The target is a sulfurtransferase TusA family protein from Thermoprotei.

Target sequence: MSSEKKRFTIDLEKEAVTCGGVVAAILTNLKRVKPGEELYVKAGEDQIKELNEILDLLNRHEIIKIITKYSDREYILMRLK

Starting nanobody, numbered sequentially along the chain: EVQLVESGGGLVQAGGSLRLSCAASGFTISSYRVYWYRQAPGKEREWVAAILRSGGTQYADSVKGRFTISRDNSKNTVYLQMNSLKPEDTAVYYCNVDKRIDVGRYEDYWGQGTQVTVSS

Folding the sequences together gives this model.
Amino acid sequence: MSSEKKRFTIDLEKEAVTCGGVVAAILTNLKRVKPGEELYVKAGEDQIKELNEILDLLNRHEIIKIITKYSDREYILMRLK
Amino acid sequence: EVQLVESGGGLVQAGGSLRLSCAASGFTISSYRVYWYRQAPGKEREWVAAILRSGGTQYADSVKGRFTISRDNSKNTVYLQMNSLKPEDTAVYYCNVDKRIDVGRYEDYWGQGTQVTVSS
Repeated sequence: MSSEKKRFTIDLEKEAVTCGGVVAAILTNLKRVKPGEELYVKAGEDQIKELNEILDLLNRHEIIKIITKYSDREYILMRLK
Repeated sequence: EVQLVESGGGLVQAGGSLRLSCAASGFTISSYRVYWYRQAPGKEREWVAAILRSGGTQYADSVKGRFTISRDNSKNTVYLQMNSLKPEDTAVYYCNVDKRIDVGRYEDYWGQGTQVTVSS
């Protein structure tokens, strides 16, 4: 289903290679997401641990809200600050 | 028992003001981020405002400058002051606490909602 809200998408299998890692890919994409906007993230199986670590950090520092967890590799996030 | 109870909704003319309350029981509200959402009939629920554990605030573009979220820790309550109300602000307003600890664990609490109706 197409989202009514603007939702940025990260395919970490592609973008981690381009950006130099999972963390770099997420941080680079967050720069263009305004507070209140959503980000869809999908990762490969070998990226789960690194994804968990960066999402936990961003959540603890109140940079994001985890809106939906579809699986260990698939999330909807909302930028907070 | 954890509860969130919204109050303060009602019928108001365009240009008017309302203050919504979200009273928490069973936990300390300042330990968590608190969000206001709203849902108009036939539409998806949309985020309105947030108050962070740090006290920082964030707003959706549609309400920025008109709505103010605040917290009174002595009353264990979060408020949404809504000024310059417009008919498009008509919705059921919900408060939400996301008690997420990490990606693997969270508890998500919602109030019952309070109706705000803005007439022209």

Every structure and every effect on binding described here comes from calculation, not experiment.

The first variant, Ser54Thr/Gln58Leu/Ile101Val/Asp102Gly, leaves predicted affinity about the same. In CDR2, Thr54 still hydrogen-bonds to target Glu62, though no longer through its backbone. Leu58 lies against target Leu80 but gives up the glutamine's backbone hydrogen bond there and its contact with Pro35. In CDR3, Val101 has no steady partner, while Gly102 removes a negative charge near target Asp56. Gains and losses may cancel, and the starting nanobody remains the working design.

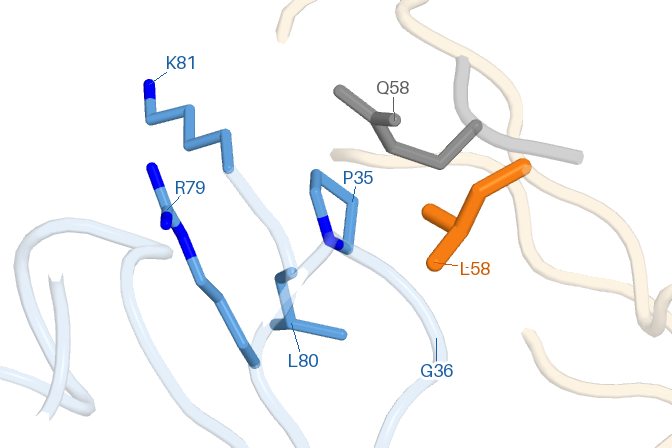
Gln58Leu near target Pro35, Leu80 and Lys81, with the old side chain gray, the new one orange and target residues blue. The close-ups each come from a single predicted structure, whose polar contacts are dashed; the discussion ignores those that don't recur across predictions.

With Leu52Glu/Arg53Lys/Arg100Met/Gly104Phe, predicted affinity decreases sharply. No reliable complex emerges, so only the old contacts offer clues. Binder Leu52 rests against target Glu62, and Arg53 forms a salt bridge with it, so a glutamate at 52 could bring repulsion. The CDR3 mutations also replace the arginine touching target Ile66 and add bulk near Lys69.

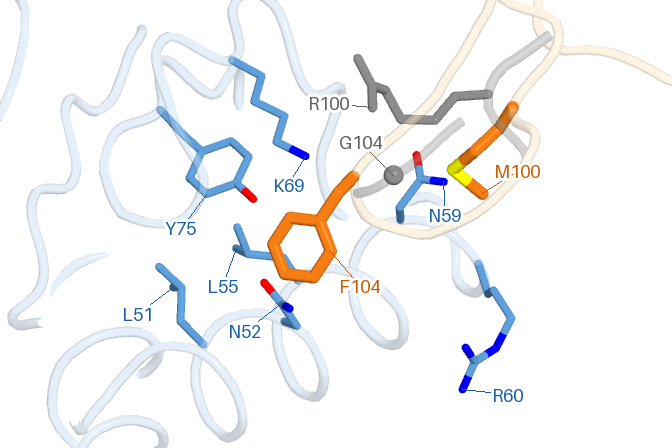
Arg100Met and Gly104Phe laid onto the earlier design's pose, near target Asn52, Asn59, Arg60 and Lys69.

Tyr35Glu/Ser54Asp ranks worse. In CDR1, Glu35 gains a salt bridge to target Lys65 but loses the ring's contacts with Met78 and Leu80. Asp54 pairs with target Lys81, yet sits close to the like-charged Glu62, to which the serine was hydrogen-bonded. Binder Arg33 also loses its hold on target Asn59 and Glu62. The new salt bridges apparently fail to repay these losses.

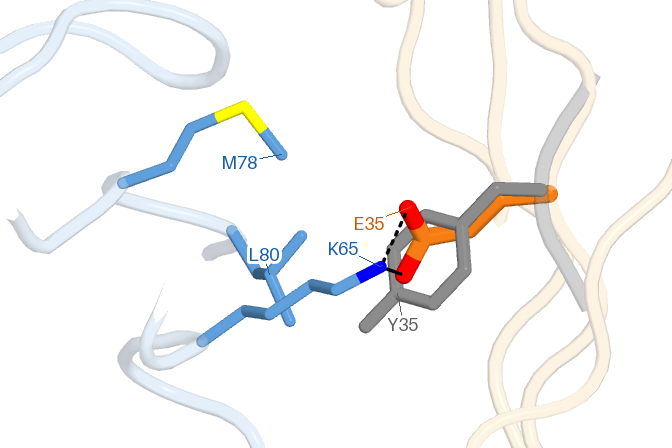
Tyr35Glu with target Lys65, Met78 and Leu80.

The calculation strongly disfavors Arg33Tyr/Leu52Pro and cannot place the binder with any certainty. In the working design, Arg33 of CDR1 hydrogen-bonds to target Asn59 and the backbone of Ile64 while lying against Glu62 and Leu80. Tyrosine is unlikely to reproduce that network, and proline may distort CDR2, so either could be responsible.

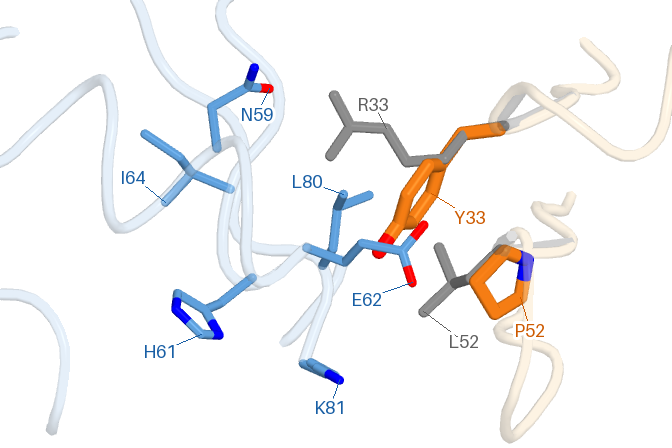
Arg33Tyr and Leu52Pro laid onto the earlier design's pose, near target Asn59, Glu62, Ile64 and Leu80.

Arg33Lys/Arg100Met also ranks far worse, with no dependable binding mode. Lysine preserves the charge at binder position 33 but lacks the broad guanidinium group that can reach several hydrogen-bond acceptors at once. Shape may therefore matter as well as charge, although the accompanying replacement of Arg100, beside target Ile66, clouds the comparison.

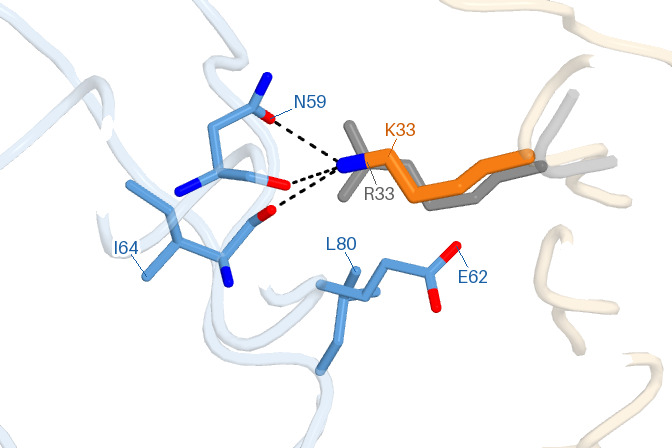
Arg33Lys with target Asn59, Glu62, Ile64 and Leu80.

For Leu52Met/Ser54Leu, predicted affinity is essentially unchanged. The flexible Met52 keeps the contact with target Glu62 and extends to Leu80, while Leu54 loses the serine's hydrogen bonds to Glu62 and finds no lasting partner. Those bonds seem dispensable, or else the methionine compensates for them. The working design stays as it is.

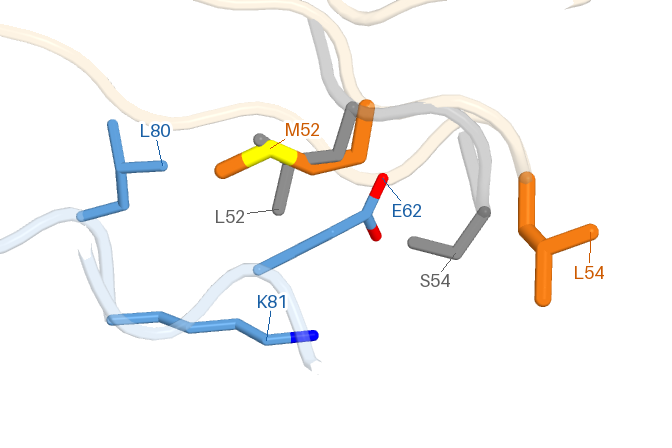
Leu52Met and Ser54Leu with target Glu62, Leu80 and Lys81.

Predicted affinity increases with Arg100Tyr/Val103Ile. Where the arginine touched target Ile66, Tyr100 lies against the helix residues Asp56 and Asn59 and hydrogen-bonds to Asp56. A ring with a polar tip plausibly suits this polar helix face. Ile103 keeps the valine's contacts with target Asn52, Leu55, Ile66 and Tyr75 and its backbone bond to Lys69, though it lets go of Asp56. Binder Tyr37 and Tyr106 also gain contacts, with target Lys65 and Ile66 respectively. Both mutations enter the working design.

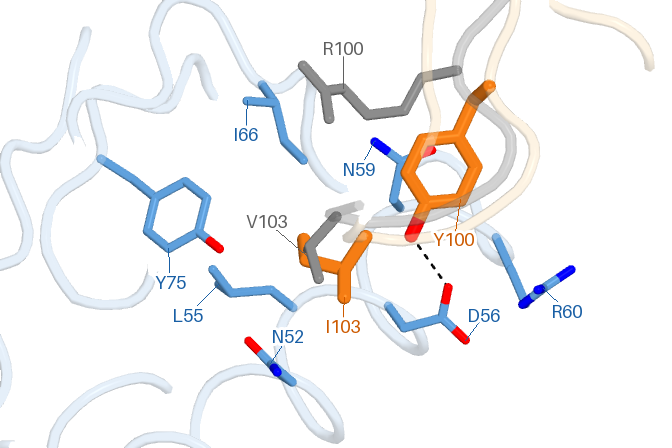
Val103Ile and Arg100Tyr with target Asn52, Leu55, Asp56, Asn59, Ile66 and Tyr75.

Arg53Ile/Asp98Ser/Asp102Glu/Asp108Gly ranks far below this new working design, and its position on the target is unresolved. Binder Asp98 and Asp108 both form salt bridges with target Lys65, and the variant removes them together. Isoleucine also cannot make the hydrogen bond from Arg53 to the backbone of target Arg60, while Glu102 keeps a negative charge near Asp56. The combined loss of polar partners is a likely cause.

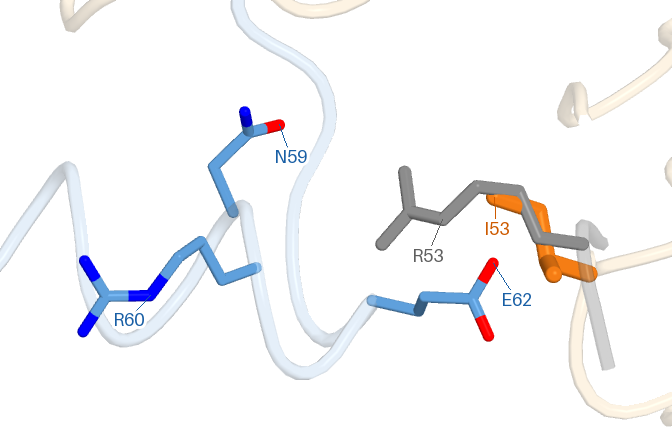
Arg53Ile with target Asn59, Arg60 and Glu62.

Leu52His/Tyr100His/Asp102Lys/Tyr106Asp brings a large decrease in predicted affinity and yields no trustworthy complex. His100 is shorter than the tyrosine that reaches target Asp56, Asp106 replaces a ring resting on Ile66 and Lys69, and His52 puts a polar ring beside Glu62. Any attraction between binder Lys102 and target Asp56 appears insufficient to rescue the set.

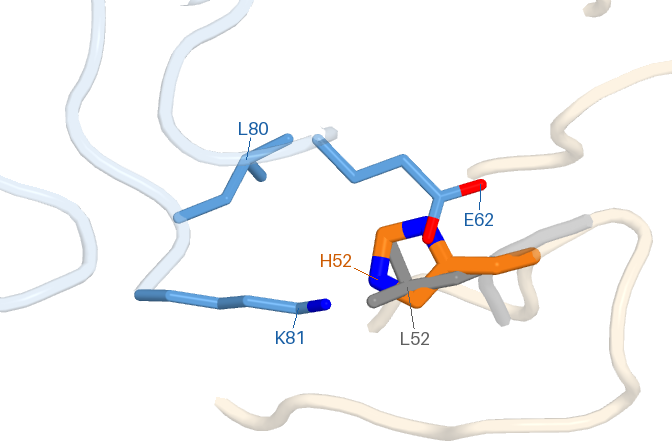
Leu52His with target Glu62, Leu80 and Lys81.

Arg33Tyr/Tyr100Glu/Gly104Ser/Asp108Tyr is heavily disfavored by the calculation, again without a settled pose. It removes the salt bridges from binder Arg33 to target Glu62 and from binder Asp108 to target Lys65. Glu100 would also bring a carboxylate toward target Asp56, where the tyrosine offered a hydrogen bond. The part played by Ser104, near target Lys69, is unclear.

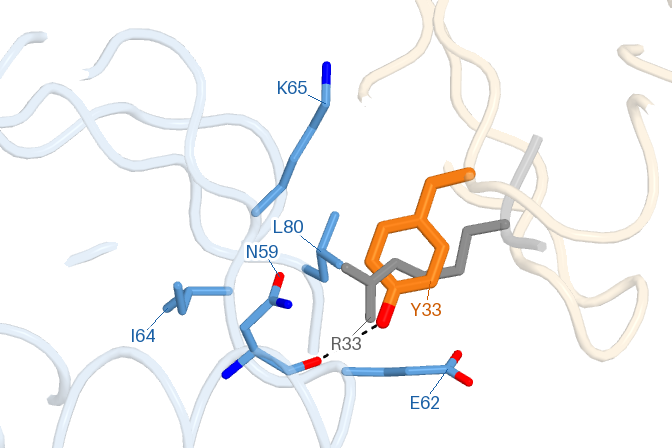
Arg33Tyr with target Asn59, Glu62, Ile64, Lys65 and Leu80.

Tyr35Arg/Asp98Trp ranks much worse, and the predicted docking is unreliable. Both original residues engage target Lys65, Tyr35 through its ring and Asp98 through its charge. Adding a positive side chain while exchanging a negative one for a bulky indole probably makes the site inhospitable to that lysine.

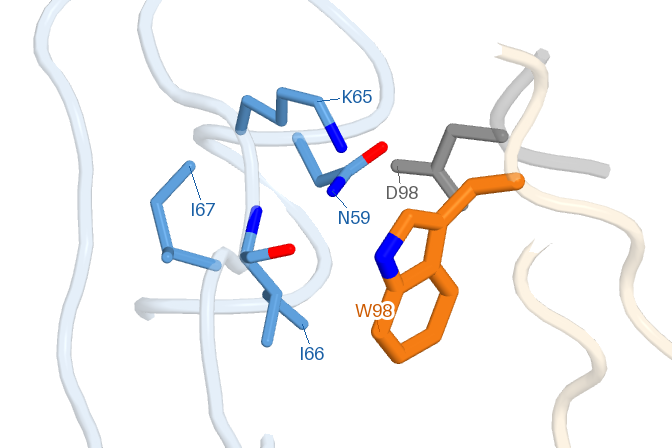
Asp98Trp laid onto the earlier design's pose, near target Asn59, Lys65, Ile66 and Ile67.

The calculation is roughly indifferent to Gln58Glu/Asp98Asn. Binder residue 58 shifts its contact from target Leu80 to Lys81. Asn98 loses the salt bridge and only grazes target Lys65 and Ile66, but binder Tyr37 now hydrogen-bonds to Lys65. This suggests that the Asp98 salt bridge can be spared when the replacement is similar in shape and other partners remain. Neither mutation is kept.

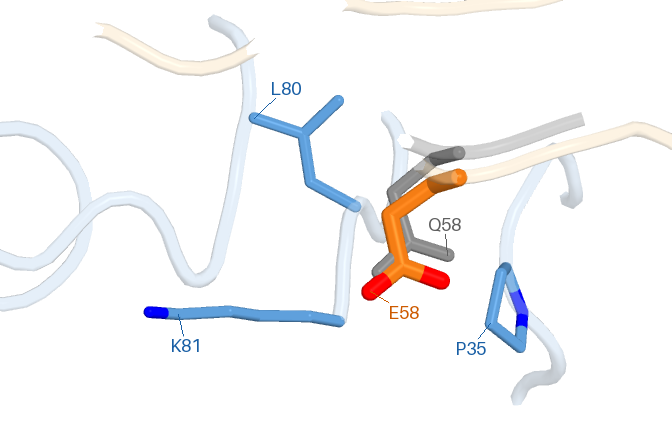
Gln58Glu with target Pro35, Leu80 and Lys81.

Predicted affinity decreases steeply for Leu52Tyr/Asn96Asp/Tyr100His/Ile101Met, which has no well-defined complex. Binder Asn96 hydrogen-bonds to target Lys65, so aspartate looks reasonable there, and Ile101 only brushes target Arg60. Crowding by Tyr52 near target Glu62, or the loss of Tyr100 from Asp56 and Asn59, is easier to suspect, but the contacts cannot decide among the mutations.

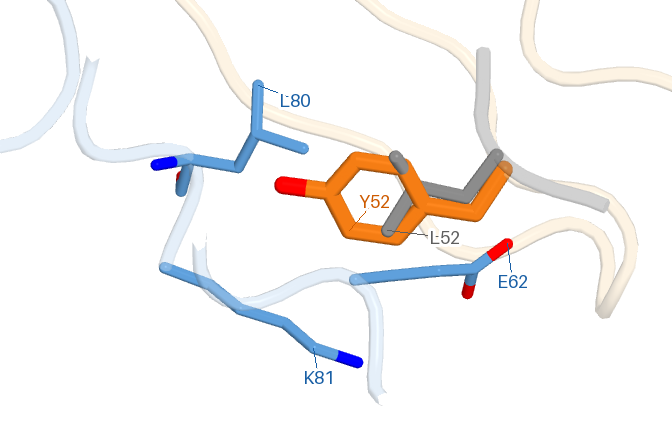
Leu52Tyr with target Glu62, Leu80 and Lys81.

Tyr35Ala/Tyr100Gln/Ile103Leu/Tyr106Phe falls far down the ranking and cannot be docked convincingly. Ala35 removes the ring that covers target Lys65, Met78 and Leu80, and Gln100 removes the one on the helix. These losses may outweigh the subtler changes, a different branching at binder position 103 beside target Leu55 and Tyr75, and a missing hydroxyl at 106.

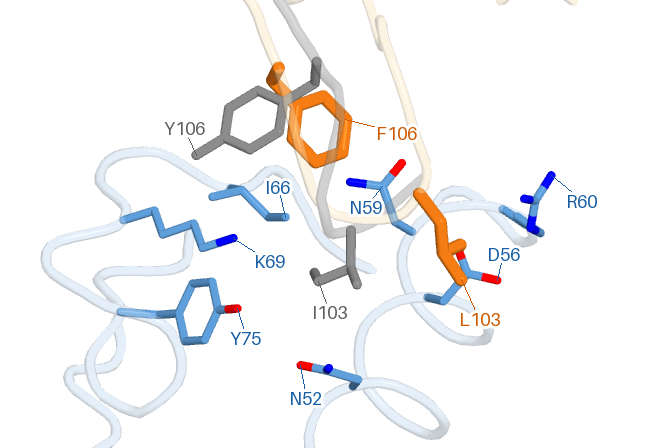
Ile103Leu and Tyr106Phe laid onto the earlier design's pose, near target Asn52, Ile66, Lys69 and Tyr75.

Ser31Asp/Tyr106Met is favored by the calculation. Met106 touches target Ile66 and Lys69 just as the tyrosine did, so this spot does not seem to need a ring. Binder residue 31, in CDR1, has no steady contact before or after. Elsewhere, the backbone of framework Arg45 gains a hydrogen bond to target Lys5, and binder Ile103 loses touch with Ile66. The contacts do not clearly explain the gain. Both mutations are carried forward.

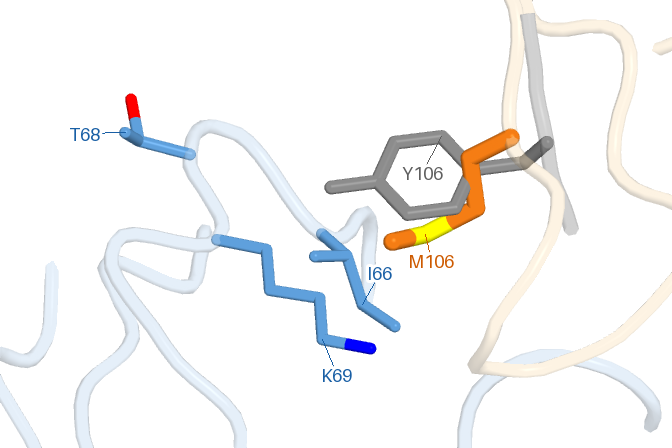
Tyr106Met with target Ile66, Thr68 and Lys69.

Tyr35Trp/Tyr100Phe causes a large decrease in predicted affinity, leaving the pose uncertain even though both positions stay aromatic. Phe100 lacks the hydroxyl for bonding to target Asp56, and Trp35 may be too large for the space beside Lys65. Aromatic character alone appears insufficient at one or both sites.

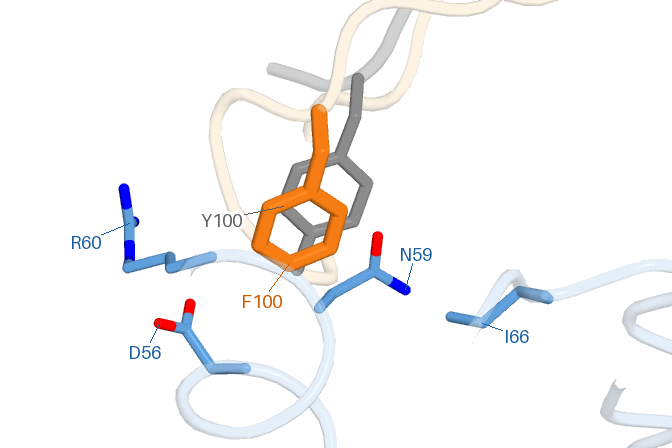
Tyr100Phe with target Asp56, Asn59, Arg60 and Ile66.

Gln58Leu/Asp102Gly/Met106Val/Asp108Glu ranks better. Binder Asp108 has only marginal contact with target Lys65 in the working design, and the longer Glu108 forms a salt bridge with it. Leu58 stays against target Leu80, while Val106 keeps Ile66 and releases Lys69. Gly102 removes an acid near target Asp56 and may let the loop settle, since binder Ile103 regains its backbone bond to Asp56 and Tyr100 reaches Ile66. Gln58Leu and Asp102Gly brought no net gain in the first variant, so their value may depend on context. All four join the working design.

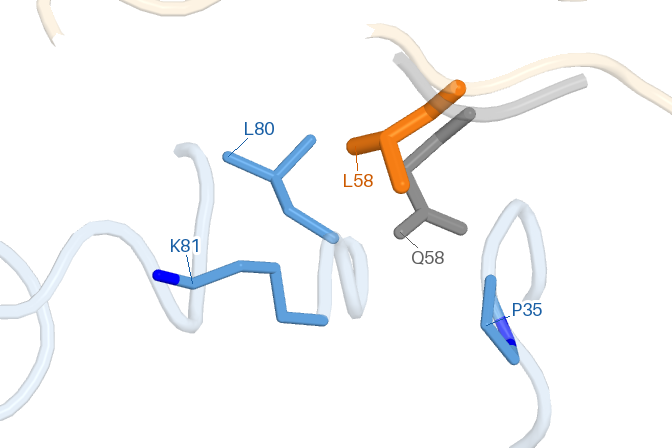
Gln58Leu with target Pro35, Leu80 and Lys81.

With Asp98Glu/Ile103Val, predicted affinity decreases. Glu98 still touches target Lys65, but trades the salt bridge for a hydrogen bond to the backbone of Ile66. Because asparagine was tolerated here earlier, the extra length may matter more than the lost ion pair. Val103 keeps the backbone bonds to target Asp56 and Lys69, so the contacts reveal no cost from it, though one cannot be excluded. The working design is retained.

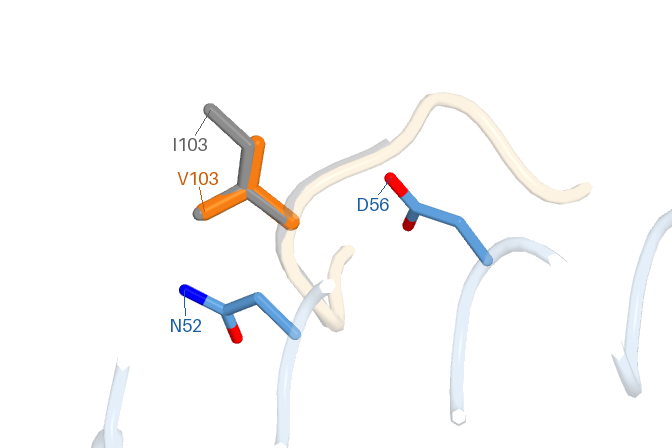
Ile103Val with target Asn52 and Asp56.

The best design overall carries Ser31Asp/Gln58Leu/Arg100Tyr/Asp102Gly/Val103Ile/Tyr106Val/Asp108Glu. It ranks far better than the starting nanobody, and its interface is predicted with confidence.

Final sequence: EVQLVESGGGLVQAGGSLRLSCAASGFTISDYRVYWYRQAPGKEREWVAAILRSGGTLYADSVKGRFTISRDNSKNTVYLQMNSLKPEDTAVYYCNVDKYIGIGRVEEYWGQGTQVTVSS

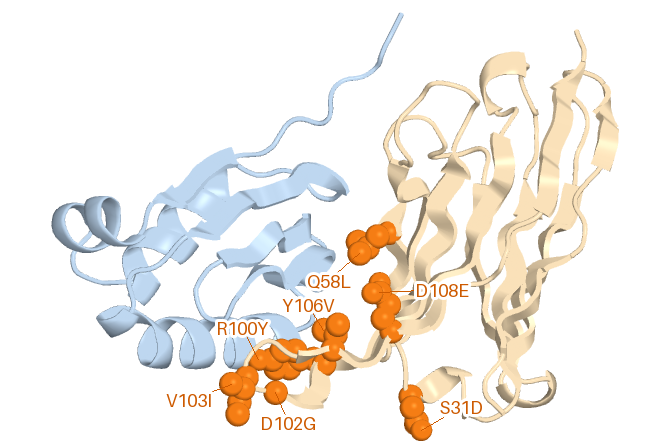
The final complex, with the target pale blue, the binder pale orange and side chains that differ from the start shown as orange spheres.

The predictions favor a binder that surrounds target Lys65 with complementary partners: a short side chain at 98, a glutamate at 108, a hydrogen bond from Asn96, and the rings of Tyr35 and Tyr37. At the target helix, they favor Tyr100, which offers Asp56 both surface contact and a hydrogen bond. The best design follows it with an uncharged Gly102 and with Ile103, whose backbone bonds to target Asp56 and Lys69.

Around target Asn59, Glu62 and Ile64, the calculation prefers to keep binder Arg33 and Arg53, with leucine or methionine at 52. Nonpolar contacts complete the interface, with framework Trp47 on target Gly36 and Met78, Leu58 on Leu80, and a modest hydrophobic side chain at 106 on Ile66. Binder positions 54 and 58 appear to allow some variety.

The calculation disfavors variants that replace Arg33, Tyr35, Arg53 or Tyr100, put a ring or an acid at 52, or strip target Lys65 of its acidic partners all at once. New acids facing target Asp56 or Glu62 also appear only in variants with unchanged or worse rankings. Since every variant combines mutations, these preferences are inferred from recurring patterns, and no single residue's contribution is established.